# Fitting a minibinder to a bacterial BFN domain

A site that mixes charged and oily groups asks a lot of its partner, which must cover the nonpolar patches without leaving nearby charges and backbone groups unsatisfied. The site here, on a bacterial BFN domain-containing protein, was such a mixture, spread over helix, strand and loop.

Target sequence: MNTLGIRAKPCSVIIAVYDTDRAAIINVEDIKIPKALPTPEALKYVRNSILDILREFEIEKAGLRVVESNSQTLKIRRIEIEGVIQEAFASSMLLAYFCGQISTIAVKLKMKRADFKLYVEGDKIYDSVENWNDHSKEDKEAILTALGAVHA

Starting binder, 66 residues: MSKEERRAEVIRRILKELRESGANIYEGEFDPENMTDEKYRELAKIIMNYPGRAIQKLFEELDELR

The predicted pose of the binder on its target:
């Protein structure tokens, strides 16, 4: 079974693919949204890209790491992208999916909310993922979301 | 390979993928060696109607080469 974890950014989308049979992250990718696209086309591009990834990797379950409800820096574009990704999930053949903040992901991974933050900051090493600290903070969030999606 | 040569090659590959996906693109409609901003926007609109990972990756590369 392959699972997908997604972490949106204002101008790109990070995805991580987890292969449960190999117990390994098999792809981490930053999908860059072409700057030439105005907003409607940029959102369509994201939708198409996510659906293509679901098909290419035969994803069965997926998760979206959404912005925290108490965020002090509202990124409208990130929220728009999160919205279109949720629509992509609903339009897909996924067996299950979730959209969640840190607490949701931490529960699915049977970890403390505080430990999620330590892993993302690199102060704690997630031992089952090779080269943990070679990943950016956003990569790490996508990876943990992909692992959490096993329990979607 | 120069940036201009790579850009033209990427455009040719995009056009090939689009035609193989059923896009009705006339010979000469796009000139990979001489793409105006208007022609780039026209190509981008066509791309949006033909989803696929090969076209996705090529379009991302093209955007970086502009």
């Amino acid at each position: 079974m392959n699972t997908l974890g997604i972490r949106a950014k204002p101008c790109s989308v990070i995805i991580a693919v987890y292969d449960t049979d190999r117990a390994a992250i098999i792809n981490v990718e930053d999908i860059k949204i072409p700057k030439a696209l105005p907003t409607p086309e940029a959102l369509k591009y994201v939708r198409n890209s996510i659906l293509d990834i679901l098909r290419e990797f035969e994803i069965e379950k997926a998760g979206l790491r959404v912005v925290e409800s108490n965020s002090q820096t509202l990124k409208i574009r990130r929220i728009e992208i999160e919205g279109v990704i949720q629509e992509a999930f609903a339009s897909s053949m996924l067996l299950a999916y979730f959209c969640g903040q840190i607490s949701t992901i931490a529960v699915k991974l049977k970890m403390k909310r505080a430990d999620f933050k330590l892993y993302v900051e690199g102060d704690k090493i997630y031992d089952s993922v090779e080269n943990w600290n070679d990943h950016s903070k956003e990569d790490k969030e996508a990876i943990l979301t992909a692992l959490g999606a096993v329990h979607a | 390979m120069s940036k201009e040569e790579r850009r033209a090659e990427v455009i040719r590959r995009i056009l090939k993928e689009l035609r193989e996906s059923g896009a009705n693109i006339y010979e000469g409609e796009f000139d990979p060696e001489n793409m105006t901003d208007e022609k780039y926007r026209e190509l981008a609109k066509i791309i949006m109607n033909y989803p696929g990972r090969a076209i996705q990756k090529l379009f991302e590369e093209l955007d970086e080469l502009r």

All structures and binding effects below came from computation, and none was measured. Each mutant was compared with the parent sequence, meaning the best design up to that point. The starting binder could not be placed on the target with confidence.

## 1. E60N

The E60N swap left the binder's predicted grip about as it was. It replaced an acid in the binder's third helix with a shorter, neutral amide. Neither version had a reliable position on the target, and the swap was not kept.

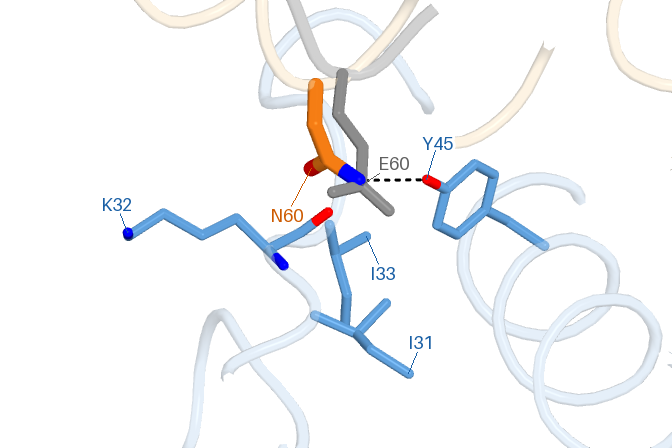
E60N near target Ile31, Lys32, Ile33 and Tyr45, with the old side chain in gray, the new one in orange and target residues in blue. Only one of the repeated predictions is pictured each time, with dashes for its possible hydrogen bonds; the text follows the consensus of the predictions, so the two can differ.

## 2. R53K

Our model estimated that R53K diminished binding. Lysine kept the positive charge at this third-helix position but offered fewer hydrogen-bond donors. With the docking uncertain, no particular contact could be blamed, and Arg53 stayed.

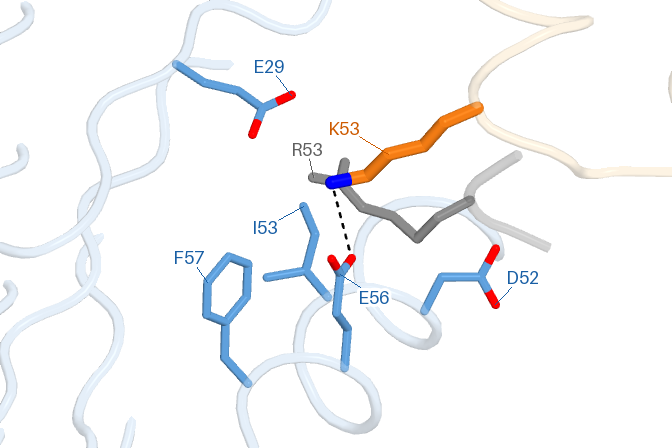
R53K near target Glu29, Asp52 and Glu56.

## 3. R53H

The bottom line on R53H was poorer predicted binding. Histidine is shorter than arginine and mostly uncharged. Together with the lysine result, this suggested that arginine's reach or its guanidinium group mattered, although no dependable structure showed how. The parent sequence stood.

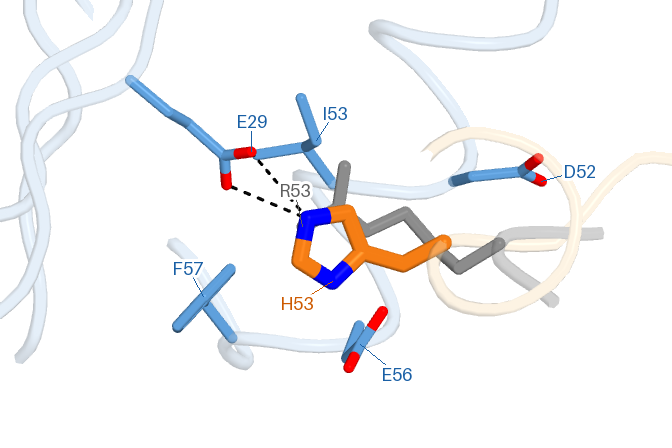
R53H near target Glu29, Asp52, Glu56 and Phe57.

## 4. D63I

Altering the binder by D63I loosened its modelled grip. A small acid near the end of the third helix became a branched hydrocarbon. The complex remained too uncertain to explain the loss, and Asp63 was retained.

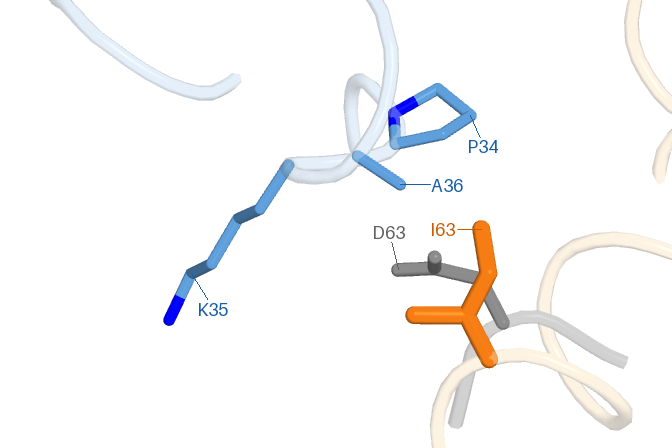
D63I beside target Pro34, Lys35 and Ala36.

## 5. E64Y

The model estimated that E64Y hardly changed binding. Trading this third-helix acid for an aromatic ring did not settle the binder onto the target, and the swap was set aside.

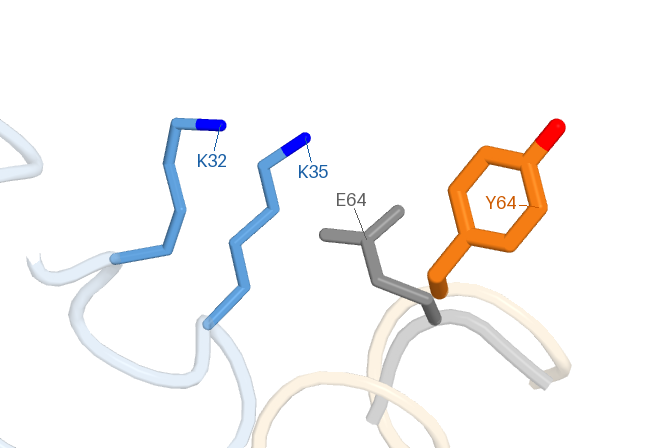
E64Y near target Lys32 and Lys35.

## 6. D63N+E64Y

For D63N+E64Y, the prediction was poorer binding, again without a trustworthy complex. Since E64Y alone had been roughly neutral, suspicion fell on the loss of Asp63 or on the combination. Neither swap was kept.

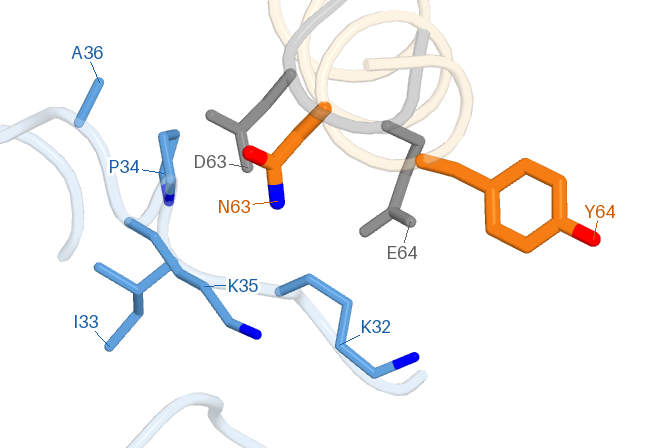
D63N+E64Y beside the target stretch from Lys32 to Ala36.

## 7. E60I+D63K

With E60I+D63K, the computed grip stayed much the same. One third-helix acid became nonpolar and the other positive, so losing Asp63 was not always costly while the binder lacked a defined position. The parent sequence was unchanged.

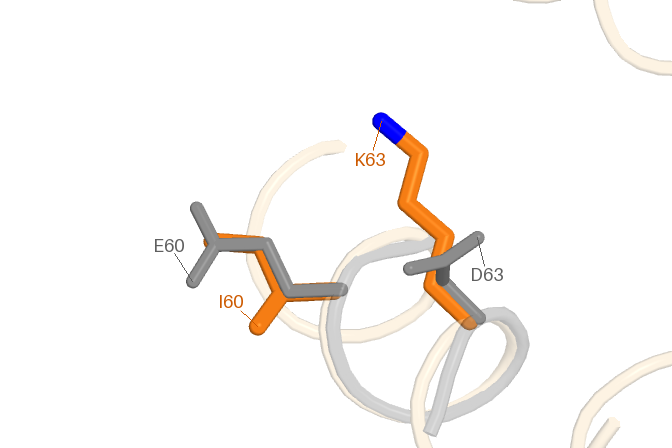
E60I+D63K with the old binder laid onto the new pose and no target residue close enough to draw.

## 8. F59A

Our model estimated that F59A weakened binding. Cutting this third-helix side chain back to a methyl group removed nonpolar surface that might have served the interface or the binder's own fold. The uncertain docking could not distinguish these, and Phe59 stayed.

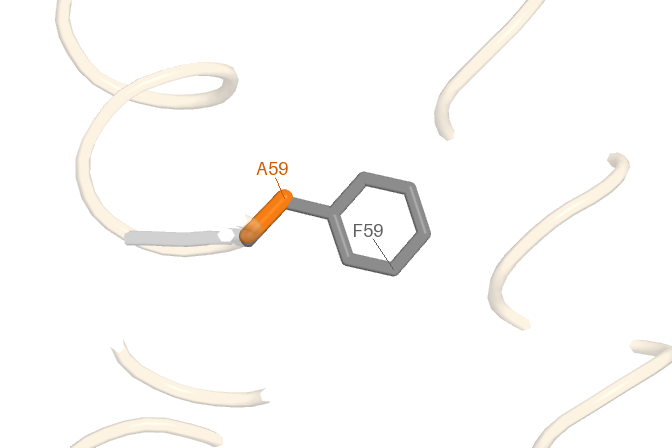
F59A with the old binder laid onto the new pose and no target residue near enough to show.

## 9. M48V

The verdict on M48V was greatly improved predicted binding. The binder now took up a well-defined position. Val48, in its second helix, nestled against target Leu37, Lys44 and Tyr45, while its backbone hydrogen-bonded to target Asn48. A compact, branched side chain probably fitted this largely nonpolar patch better than long, flexible methionine. This mutant became the parent sequence.

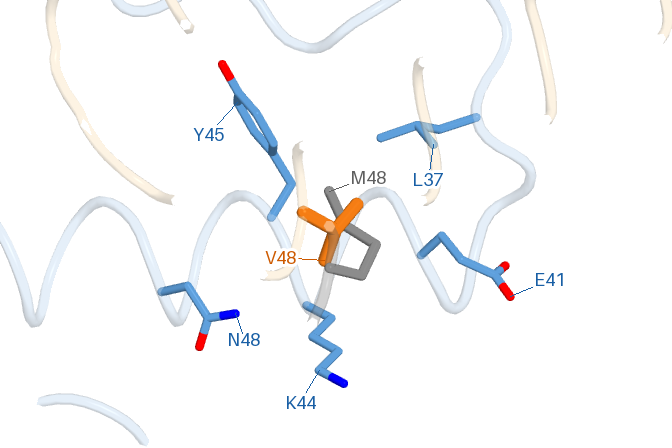
M48V among target Leu37, Glu41, Lys44, Tyr45 and Asn48.

## 10. Q56E+E60L

The binder was altered by Q56E+E60L, and its predicted grip loosened sharply. In the parent, third-helix Gln56 had rested on target Tyr45 and hydrogen-bonded to target Ser49. Binder Glu60 had lain against target Lys32 and hydrogen-bonded to its backbone.

The mutant could no longer be placed reliably. The new acid may have been repelled by target Asp52, and leucine's side chain could not hydrogen-bond. The two effects were not separated, and both swaps were dropped.

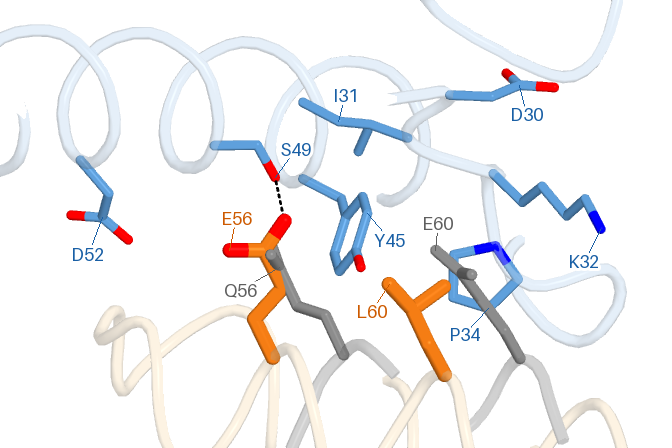
Q56E+E60L near target Lys32, Tyr45, Ser49 and Asp52.

## 11. Q56R

The model estimated that Q56R boosted binding. Binder Arg56 gave up glutamine's contacts with target Tyr45 and Ser49, formed salt bridges with target Glu29 and Asp52, and leaned on target Ile53. A long, positive side chain appeared to suit this acidic patch.

Elsewhere, binder Pro51 gained contact with target Tyr45 and Ser49, and binder Phe59 with target Leu37, while binder Ala44, Lys45 and Ile47 lost packing. Q56R was carried forward.

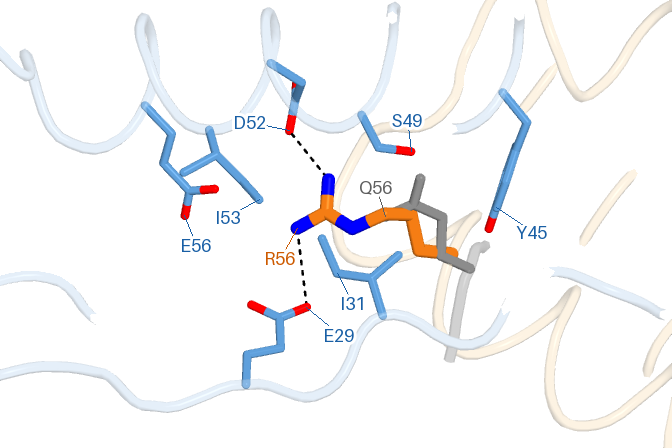
Q56R among target Glu29, Tyr45, Ser49, Asp52 and Ile53.

## 12. R41Q+I55L

The bottom line on R41Q+I55L was improved predicted binding. Arg41, in the binder's second helix, had made no lasting contact. Gln41 hydrogen-bonded to the backbone of target Ala36 and lay against target Ala36 and Pro38. Position 55, in the third helix, had no consistent target contact as either residue.

Binder Ala44, Lys45 and Ile47 regained their packing, while the recent Pro51 and Phe59 contacts disappeared. Glutamine's fit to the loop offered a plausible explanation, but leucine might have helped from within the binder, and neither was tested alone. Both entered the parent sequence.

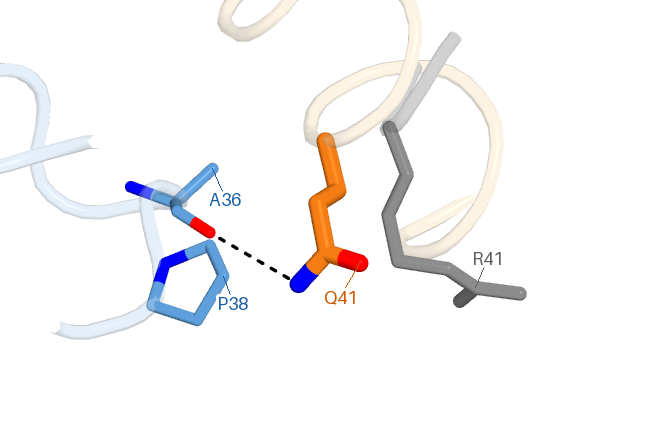
R41Q beside target Ala36 and Pro38.

## 13. D63W

Introducing D63W greatly loosened the modelled grip. Binder Asp63 had touched target Lys35 and hydrogen-bonded to its backbone. Tryptophan lay on target Pro34 and Ala36 instead, and binder Gln41, Ala44 and Lys45 lost packing at target Leu37 and Pro38. In this docked arrangement, added bulk apparently could not replace a small hydrogen-bond acceptor. Asp63 stayed.

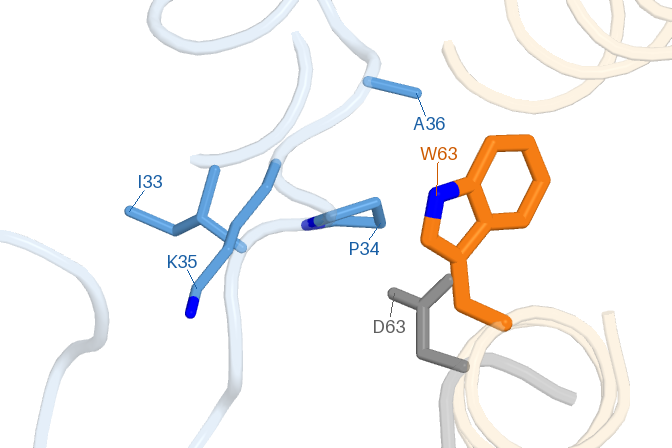
D63W against the target loop from Ile33 to Ala36.

## 14. K57L

Our model estimated that K57L greatly diminished binding. Lys57, in the binder's third helix, had formed a salt bridge with target Glu29, whereas leucine found no stable partner. Binder Gln41 and Ile47 also lost packing, and a new salt bridge from binder Asp63 to target Lys35 did not compensate. The charge at position 57 seemed important, and lysine was retained.

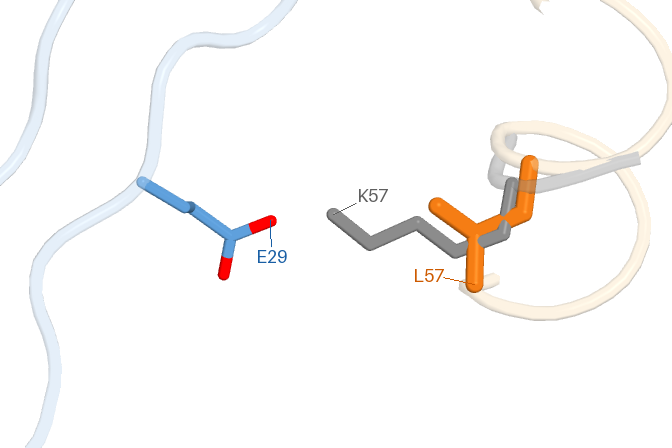
K57L near target Glu29.

## 15. R56Y

For R56Y, the prediction was much poorer binding. In the parent, Arg56 paired with target Glu29 and Asp52 and now touched target Ile31. Tyrosine instead packed and hydrogen-bonded at target Tyr45 and Asn48. Other contacts shifted too, with binder Gln41, Ala44 and Ile47 losing packing. Like glutamine earlier, tyrosine lacked a positive charge for the acids, which probably explained the deficit. Arg56 stayed.

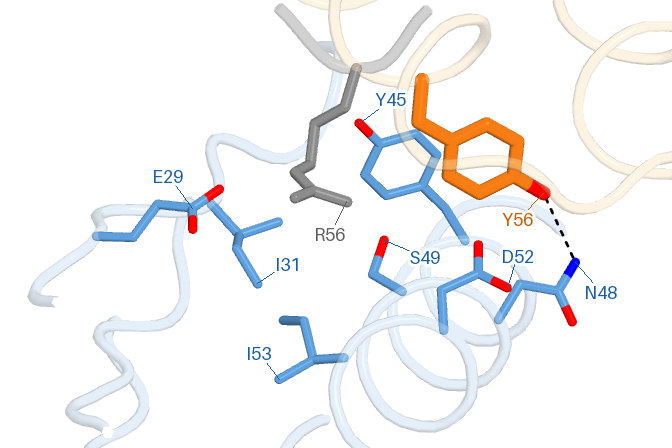
R56Y among target Glu29, Ile31, Tyr45, Asn48 and Asp52.

## 16. K45Y

Changing the binder by K45Y slackened its predicted grip severely. Second-helix Lys45 had lain against target Pro38 and Glu41. Tyrosine kept those contacts and reached target Leu37, but binder Gln41, Ile47 and Arg56 each lost some packing. The local contacts did not explain so large a drop, although the ring may have disturbed the fit or lysine's charge may have helped near target Glu41. The swap was discarded.

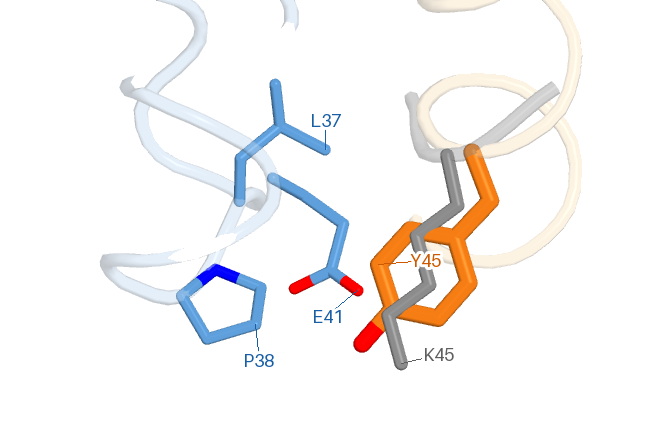
K45Y against target Leu37, Pro38 and Glu41.

## 17. V48T+D63Y

The model estimated that V48T+D63Y greatly reduced binding. The complex became uncertain, leaving no reliable counterpart to Val48's packing or Asp63's hydrogen bond. Threonine resembles valine in shape but would bring a hydroxyl to target Leu37 and Tyr45, while tyrosine added bulk where tryptophan had fared badly. Either could have been responsible, and neither was kept.

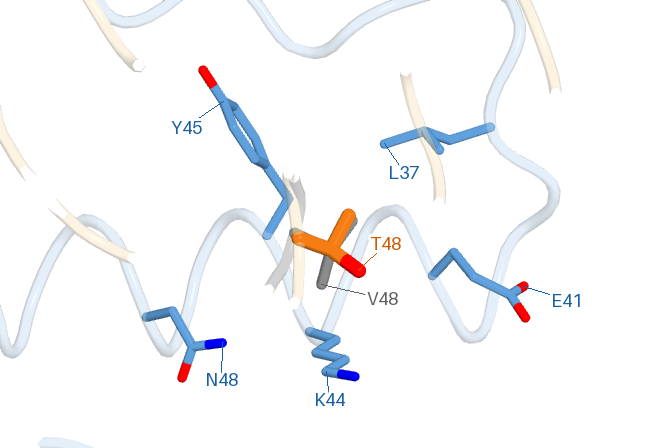
V48T among target Leu37, Lys44, Tyr45 and Asn48.

## The resulting design

The best design was mutant 12, carrying R41Q+M48V+I55L+Q56R. It had a confidently modelled interface and far better predicted binding than the start.

Final sequence: MSKEERRAEVIRRILKELRESGANIYEGEFDPENMTDEKYQELAKIIVNYPGRALRKLFEELDELR

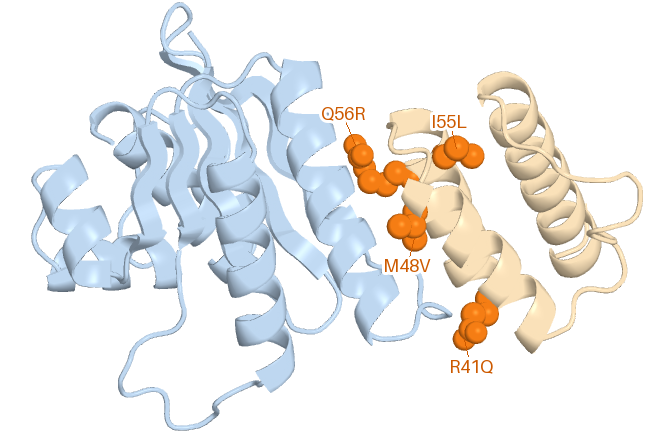
The whole final complex, with the target in pale blue, the binder in pale orange and side chains that differ from the start as orange spheres.

## What the predictions favored

Against target Leu37, Lys44 and Tyr45, the predictions favored a compact nonpolar residue at binder position 48, where valine outperformed methionine. Binder Ala44 and Ile47 extended that packing, and Lys45 covered target Pro38 and Glu41.

At the target's acidic patch, they favored long, positive side chains. Binder Arg56 paired with target Glu29 and Asp52, binder Lys57 with target Glu29, and binder Arg53 with target Glu29 and Glu56.

Along the target stretch from Lys32 to Ala36, the modelled interface used polar side chains to reach backbone groups: binder Glu60 at Lys32, Asp63 at Lys35 and Gln41 at Ala36. Binder Phe59 supplied a nonpolar contact with target Pro34. The evidence for Gln41 and Glu60 was less direct, since neither was varied alone in a docked parent.

The predictions argued against removing the positive charges, replacing Arg53 even with lysine, trimming Phe59, or putting aromatic rings at binder positions 45, 56 and 63. Those rings could make new contacts, yet predicted binding fell each time.